User: A tryptophan sits among methionines and acidic residues at the binding site of this target, a carrier domain-containing protein. How does a minibinder meet that surface?

Target: MSLSKDKMRADIAEALEIAPEEITDEANLFDLGLDSMRLMSLVMTWQDEGEEGDLSEIWEHQTFGAWWGVVAAQRAGA

Starting binder: MSPEERERLRREFRELAADPGNEQYLRYLRFLVRVLEKGGPASVRQARDFLRSAYESLRENGEASPEVVELVEEILRIAERKAAQ

The two are predicted to dock like this:
């Protein structure tokens, strides 16, 4: 139901076909090969699984830690 | 986006949502409109790129209704304009 940091890392790793350990907080996801189509698919998946926050800001950021920060901030405002 | 564009999009989304078969597309488009309203330059460029690819794909495969394809094109034109600013 709710997205965890570990799940977010695992989902991104699966989409990129890399090991989750490669996705540190400082990792630049676009340098690892993420594109807009895969990003959109991830966002839709997370929304389908019950993430109610507005994830539109996620696209301004490039690092995994910043992406998690967007999700975490949405929950703090709930 | 102008108030007229926002109101027109709102109406079009409402009309198309009456058909549950459109929801698979409308979910993406609602997110993209939020990006175009609230996002900075990087987000707008990403939305434009996604919309370009989606528009081409939907035209080629013919699965979406013409009205959905037209809505995608309308939103893409907004994204192109915003990305050029």
């Amino acid at each position: 139901m709710s997205l965890s940091k570990d799940k977010m890392r695992a989902d991104i790793a699966e989409a990129l076909e890399i090991a989750p350990e490669e996705i540190t907080d400082e990792a630049n996801l676009f340098d690892l090969g993420l594109d807009s189509m895969r990003l959109m698919s991830l966002v839709m998946t997370w929304q389908d699984e019950g993430e109610e926050g507005d994830l539109s800001e996620i696209w301004e950021h490039q690092t995994f830690g910043a992406w998690w920060g967007v999700v975490a901030a949405q929950r703090a405002g709930a | 986006m102008s108030p007229e564009e926002r109101e027109r999009l709102r109406r079009e989304f409402r009309e198309l949502a009456a058909d549950p078969g459109n929801e698979q597309y409308l979910r993406y488009l609602r997110f993209l409109v939020r990006v175009l309203e609230k996002g900075g330059p990087a987000s707008v460029r990403q939305a434009r790129d996604f919309l370009r690819s989606a528009y081409e794909s939907l035209r080629e495969n013919g699965e979406a209704s013409p009205e959905v394809v037209e809505l995608v094109e309308e939103i893409l034109r907004i994204a192109e304009r915003k990305a050029a600013q």

Model: The binder's second and third helices cover target Trp59 and a hydrophobic patch that includes Met37, Met40 and Met44. Polar contacts reach the target's Asp48, Asp54 and Glu60. All structures and outcomes here are computed, not measured. Each candidate is compared with the running best, initially the starting binder.

User: What does the binder swap Arg27Tyr do?

Model: Arg27, in helix 2, rests against target Met44 and forms a salt bridge with Asp48. The predicted effect is negative, so arginine stays. The candidate has no reliable placement on the target, plausibly because neutral tyrosine cannot replace the charge pairing.

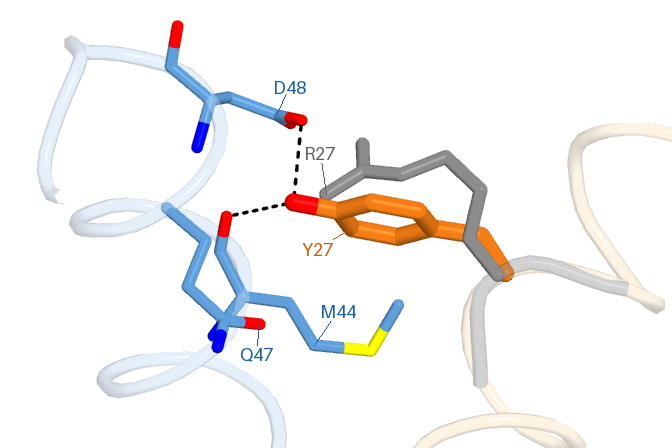
Arg27Tyr is shown with the old side chain in gray, the new one in orange, and target Met44, Gln47 and Asp48 in blue. The close-ups each come from a single predicted structure, whose polar contacts are dashed; the text goes by what most predictions agree on, which may be fewer bonds.

User: And Phe50His, in helix 3?

Model: Phe50 lies against target Ser36, Met37 and Met40. This candidate is predicted to bind far more weakly. Its position is uncertain, but a smaller, more polar ring probably suits the methionines poorly.

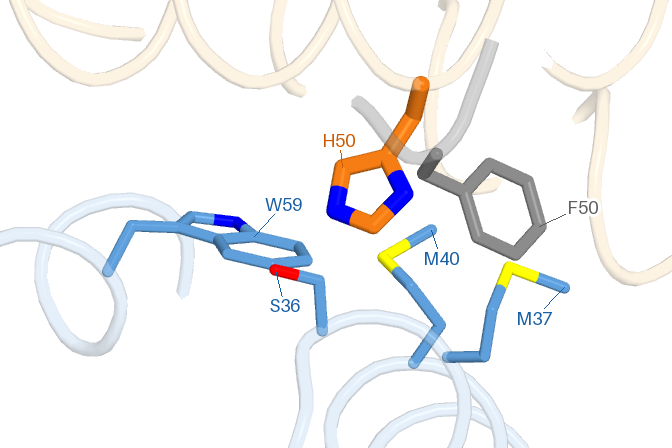
Phe50His appears beside target Ser36, Met37, Met40 and Trp59.

User: How about Ser43Ala?

Model: Ser43, in helix 3, touches target Trp59 and Glu60, with hydrogen bonds to the glutamate's backbone and side chain. The swap is computed to be favorable and enters the running best. Alanine touches both residues without those bonds, suggesting that a small nonpolar group beside the tryptophan is worth more than the hydroxyl.

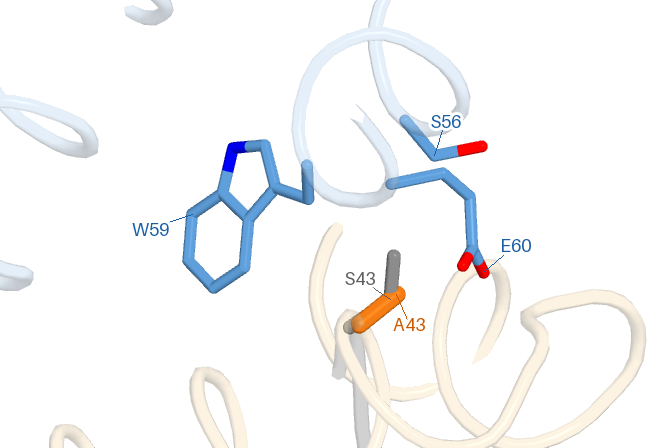
Ser43Ala is drawn with target Ser56, Trp59 and Glu60.

User: What happens with Lys38His?

Model: Lys38, in helix 2, makes a salt bridge with target Asp54. Predicted binding is about the same, and lysine stays. Histidine makes no lasting contact with the target, so this bridge seems dispensable.

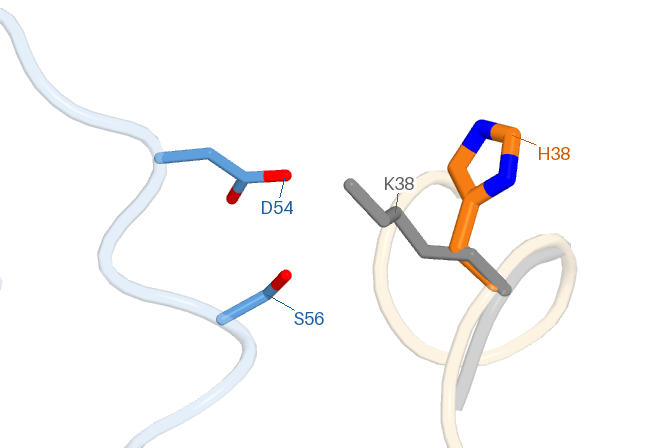
Lys38His appears with target Asp54 and Ser56.

User: What about Phe31Asp?

Model: From helix 2, Phe31 nestles among target Met40, Val43, Met44, Leu55, Ser56 and Trp59. The predicted effect is strongly negative. No dependable bound arrangement emerges, likely because burying a charge in this largely hydrophobic pocket is costly.

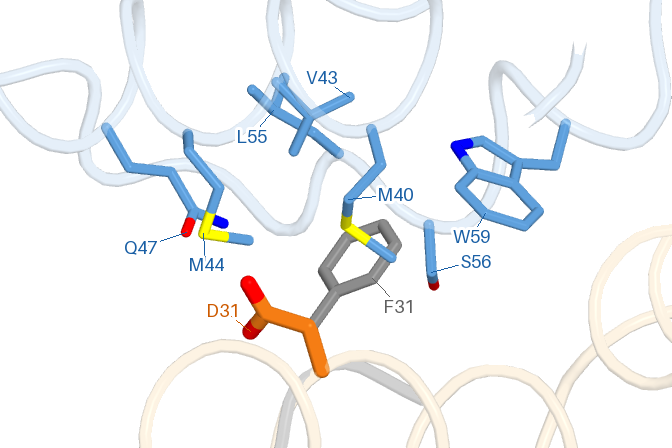
Phe31Asp is overlaid on the earlier design's pose, among target residues including Val43, Leu55 and Trp59.

User: How does Ala43Asn fare?

Model: The binder's Ala43 sits against target Trp59 and Glu60. Asparagine is computed to be highly unfavorable, so alanine remains. The new contacts are uncertain, but a space that accepts serine and alanine may be too tight for a larger polar group.

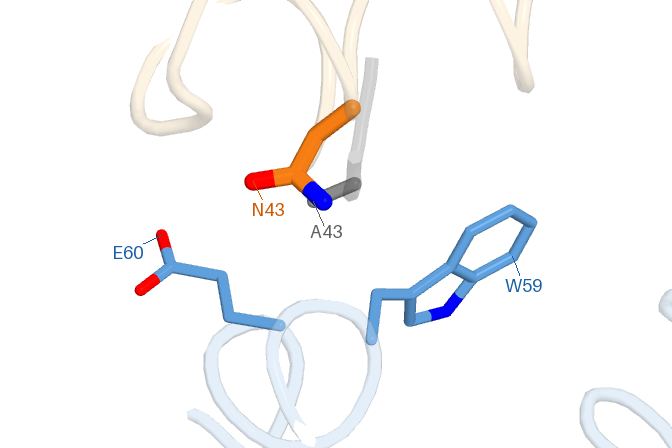
Ala43Asn is shown beside target Trp59 and Glu60.

User: And Arg27Trp?

Model: In the running best, Arg27 touches target Met44, hydrogen-bonds to its backbone and pairs with Asp48. The candidate is predicted to bind much more weakly. It cannot be placed with confidence; like tyrosine, tryptophan lacks the positive charge that the aspartate seems to favor.

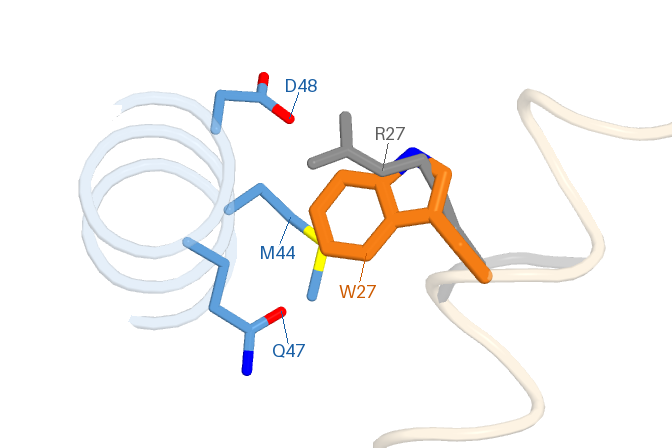
Arg27Trp is laid onto the earlier pose near target Met44, Gln47 and Asp48.

User: What does Gly40His do?

Model: The binder's Gly40, in the loop between helices 2 and 3, hydrogen-bonds through its backbone to target Glu60. The swap has a large negative predicted effect. The binding geometry is unresolved, though glycine can adopt backbone angles that strain other residues, and this loop may need them.

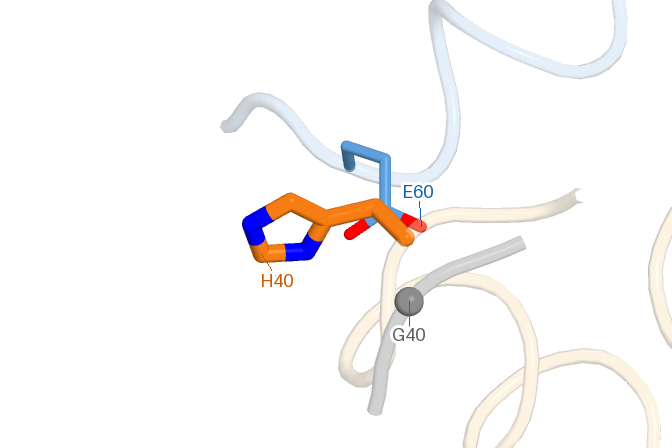
Gly40His is superimposed on the earlier pose beside target Glu60.

User: What about Lys38Arg?

Model: Lys38 pairs with target Asp54. The computed outcome is essentially unchanged, and the running best keeps lysine. Arginine preserves the salt bridge, but since histidine does as well without it, the position appears tolerant.

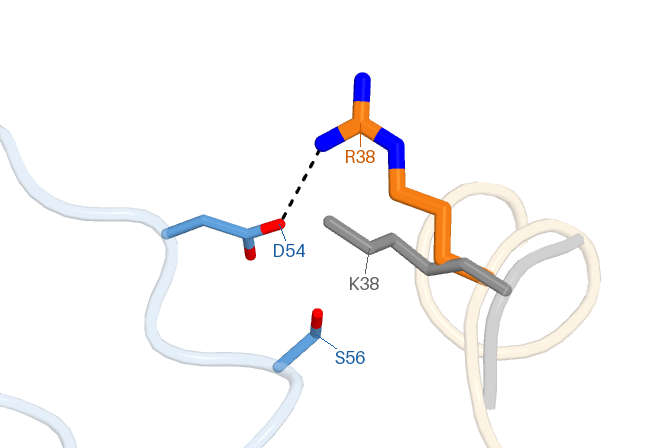
Lys38Arg is drawn near target Asp54 and Ser56.

User: And Phe50Leu?

Model: Phe50 covers target Ser36, Met37 and Met40. With leucine, the binder is predicted to bind far more weakly. No trustworthy contacts are available, but hydrophobicity alone seems insufficient: the methionines may need a broad, nonpolar aromatic face.

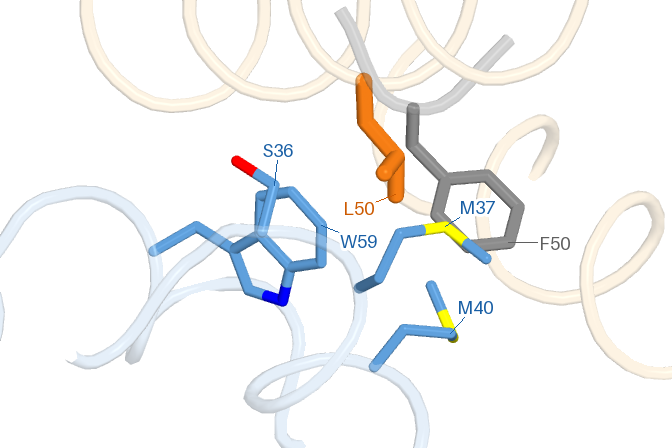
Leucine's swap, Phe50Leu, appears with target Ser36, Met37, Met40 and Trp59.

User: How does Gly40Tyr compare?

Model: Gly40 supplies the loop's backbone hydrogen bond to target Glu60. The swap is computed to be unfavorable. Tyrosine leans on Glu60, but the hydrogen bond disappears and binder Ala43 loses its contact with that glutamate, perhaps because the loop shifts.

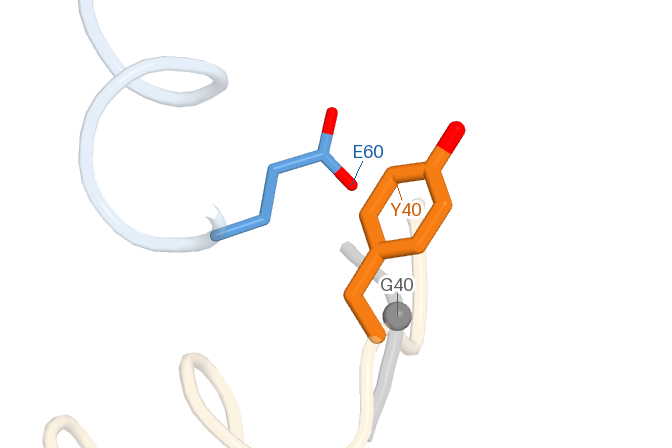
Gly40Tyr is shown next to target Glu60.

User: What happens with Arg34Met?

Model: Arg34, in helix 2, forms a salt bridge with target Asp54. Here the predicted effect is strongly negative. The candidate finds no convincing placement. Methionine keeps much of the length but no charge, suggesting that Arg34 matters more than binder Lys38 as the aspartate's partner.

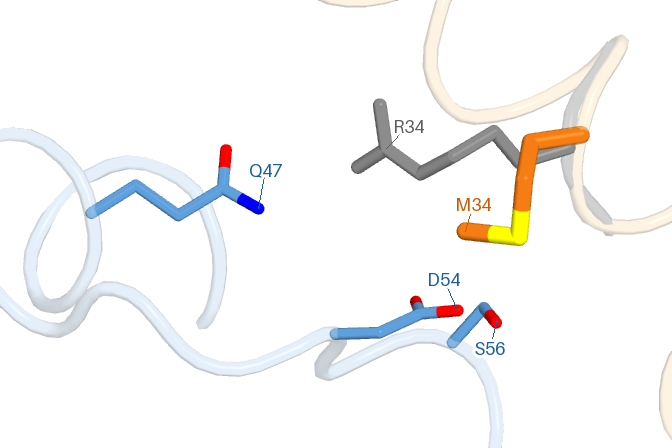
Arg34Met is overlaid on the earlier pose with target Gln47, Asp54 and Ser56.

User: And Gly40Ala?

Model: Gly40 again starts with its backbone bonded to target Glu60. Much weaker binding is predicted, and glycine stays. The new contacts are unclear. Since even a methyl group hurts, backbone shape is a likelier cause than bulk, although that leaves tyrosine's milder penalty unexplained.

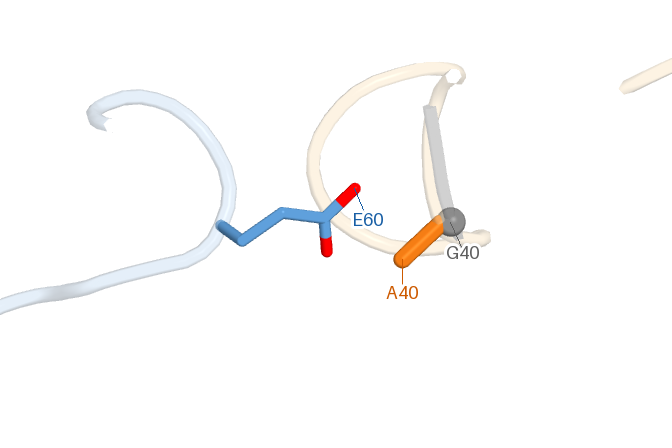
Gly40Ala is laid onto the earlier pose beside target Glu60.

User: What does Phe31Met do?

Model: Phe31 occupies the pocket formed by target Met40, Val43, Met44, Leu55, Ser56 and Trp59. This candidate is predicted to bind far more tightly and becomes the running best. Methionine touches the same residues. Elsewhere, binder Arg34 gains packing against target Asp54, binder Phe50 gains a backbone hydrogen bond to target Ser36, and binder Ser53 reaches target Met37, while binder Lys38 loses its salt bridge. A flexible hydrophobic side chain may fill the pocket while letting both helices settle better.

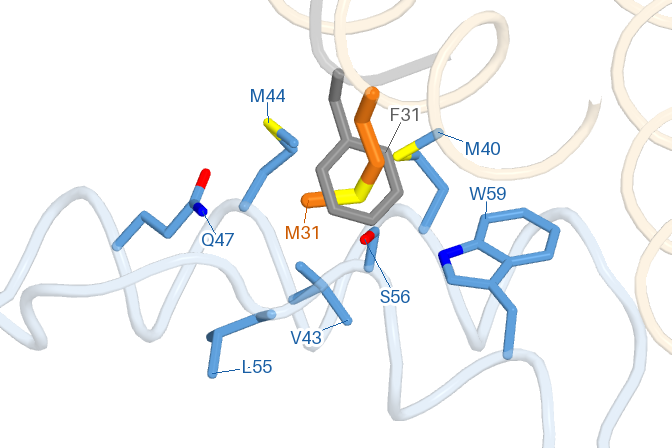
Phe31Met is shown among target residues including Met40, Val43, Met44, Leu55 and Trp59.

User: How about Arg27Met?

Model: Arg27 still lies along target Met44 and pairs with Asp48. The swap is computed to be very unfavorable. The bound arrangement is uncertain, but a flexible neutral chain falls short just as the rings do, which points to the missing charge.

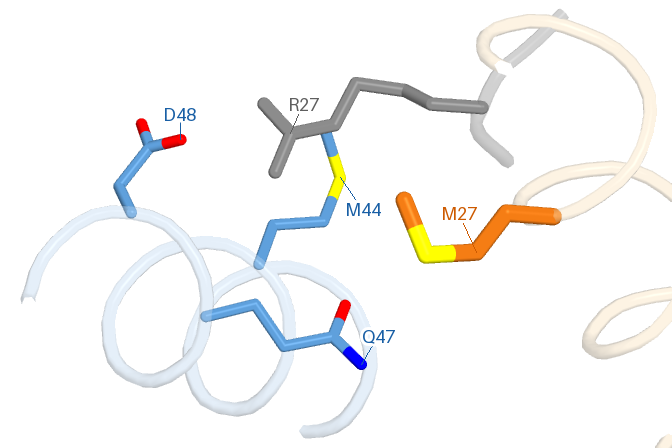
Arg27Met appears with target Met44, Gln47 and Asp48.

User: And Ala42Phe?

Model: Ala42, in helix 3, only grazes target Gln62. The predicted effect is positive, and the swap joins the running best. Phenylalanine rests against target Phe30 and Gln62, although binder Met31 loses contact with target Met40. The larger side chain probably helps by covering surface that alanine cannot reach.

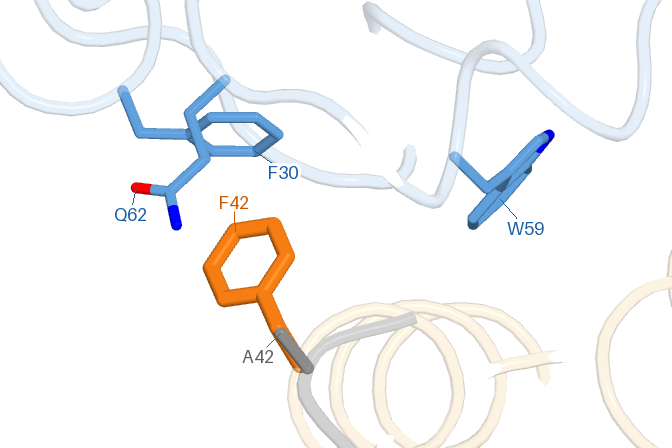
Ala42Phe is drawn with target Phe30, Trp59 and Gln62.

User: What about Phe50Glu?

Model: Phe50 contacts target Ser36, Met37 and Met40, with a backbone hydrogen bond to the serine. The candidate is predicted to bind far more weakly, so phenylalanine stays. Glutamate touches and hydrogen-bonds to Ser36 but leaves both methionines. Binder Met31 regains target Met40 while losing Met44 and Trp59, and binder Gln46 loses target Phe30. A polar contact apparently cannot replace the ring's packing.

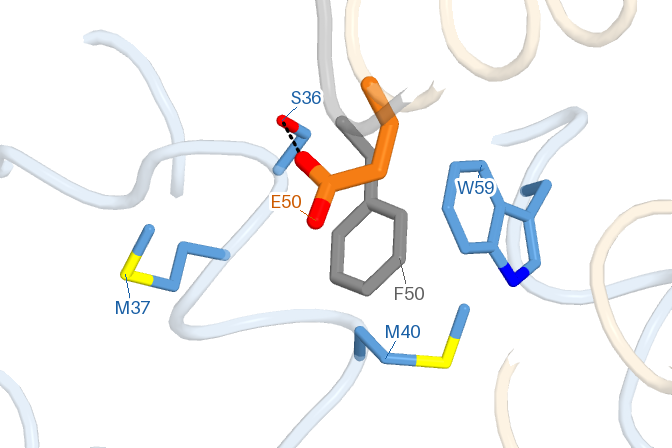
Phe50Glu is shown with target Ser36, Met37, Met40 and Trp59.

User: Which design is best overall?

Model: It is the candidate carrying Ser43Ala, Phe31Met and Ala42Phe. It is predicted to bind far more tightly than the start, and its interface is modelled with confidence.

Final binder: MSPEERERLRREFRELAADPGNEQYLRYLRMLVRVLEKGGPFAVRQARDFLRSAYESLRENGEASPEVVELVEEILRIAERKAAQ

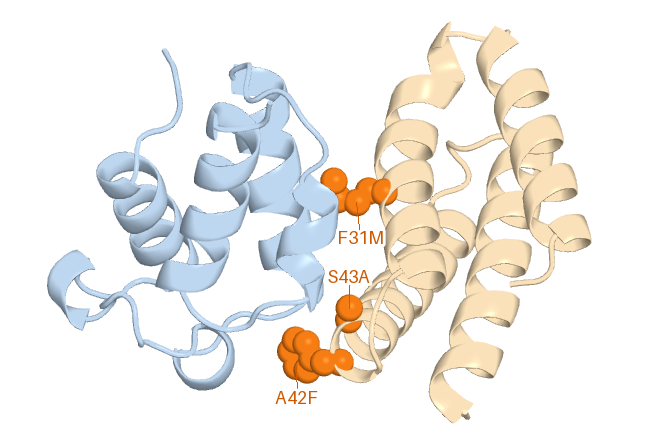
The final complex shows the target in pale blue and the binder in pale orange, with side chains that differ from the start as orange spheres.

User: What does this target want from a binder?

Model: The predictions favor a hydrophobic center with well-matched shapes. On the binder, that means flexible Met31 in the pocket, aromatic Phe50 over target Met37 and Met40, small Ala43 against target Trp59, and Phe42 reaching target Phe30. Binder Tyr28, Leu32, Val35, Gln46 and Ser53 add packing, though no swap tests them.

Around that center, they favor binder Arg27 and Arg34 paired with target Asp48 and Asp54, respectively, and binder Gly40 with its backbone bonded to target Glu60. Binder Lys38 bridges to Asp54 again in the final model, but histidine or arginine serves about as well where tested.

In the binder, the predictions argue against neutral replacements at 27 or 34, acidic residues at 31 or 50, histidine or leucine at 50, a larger polar residue at 43, and adding a side chain at 40.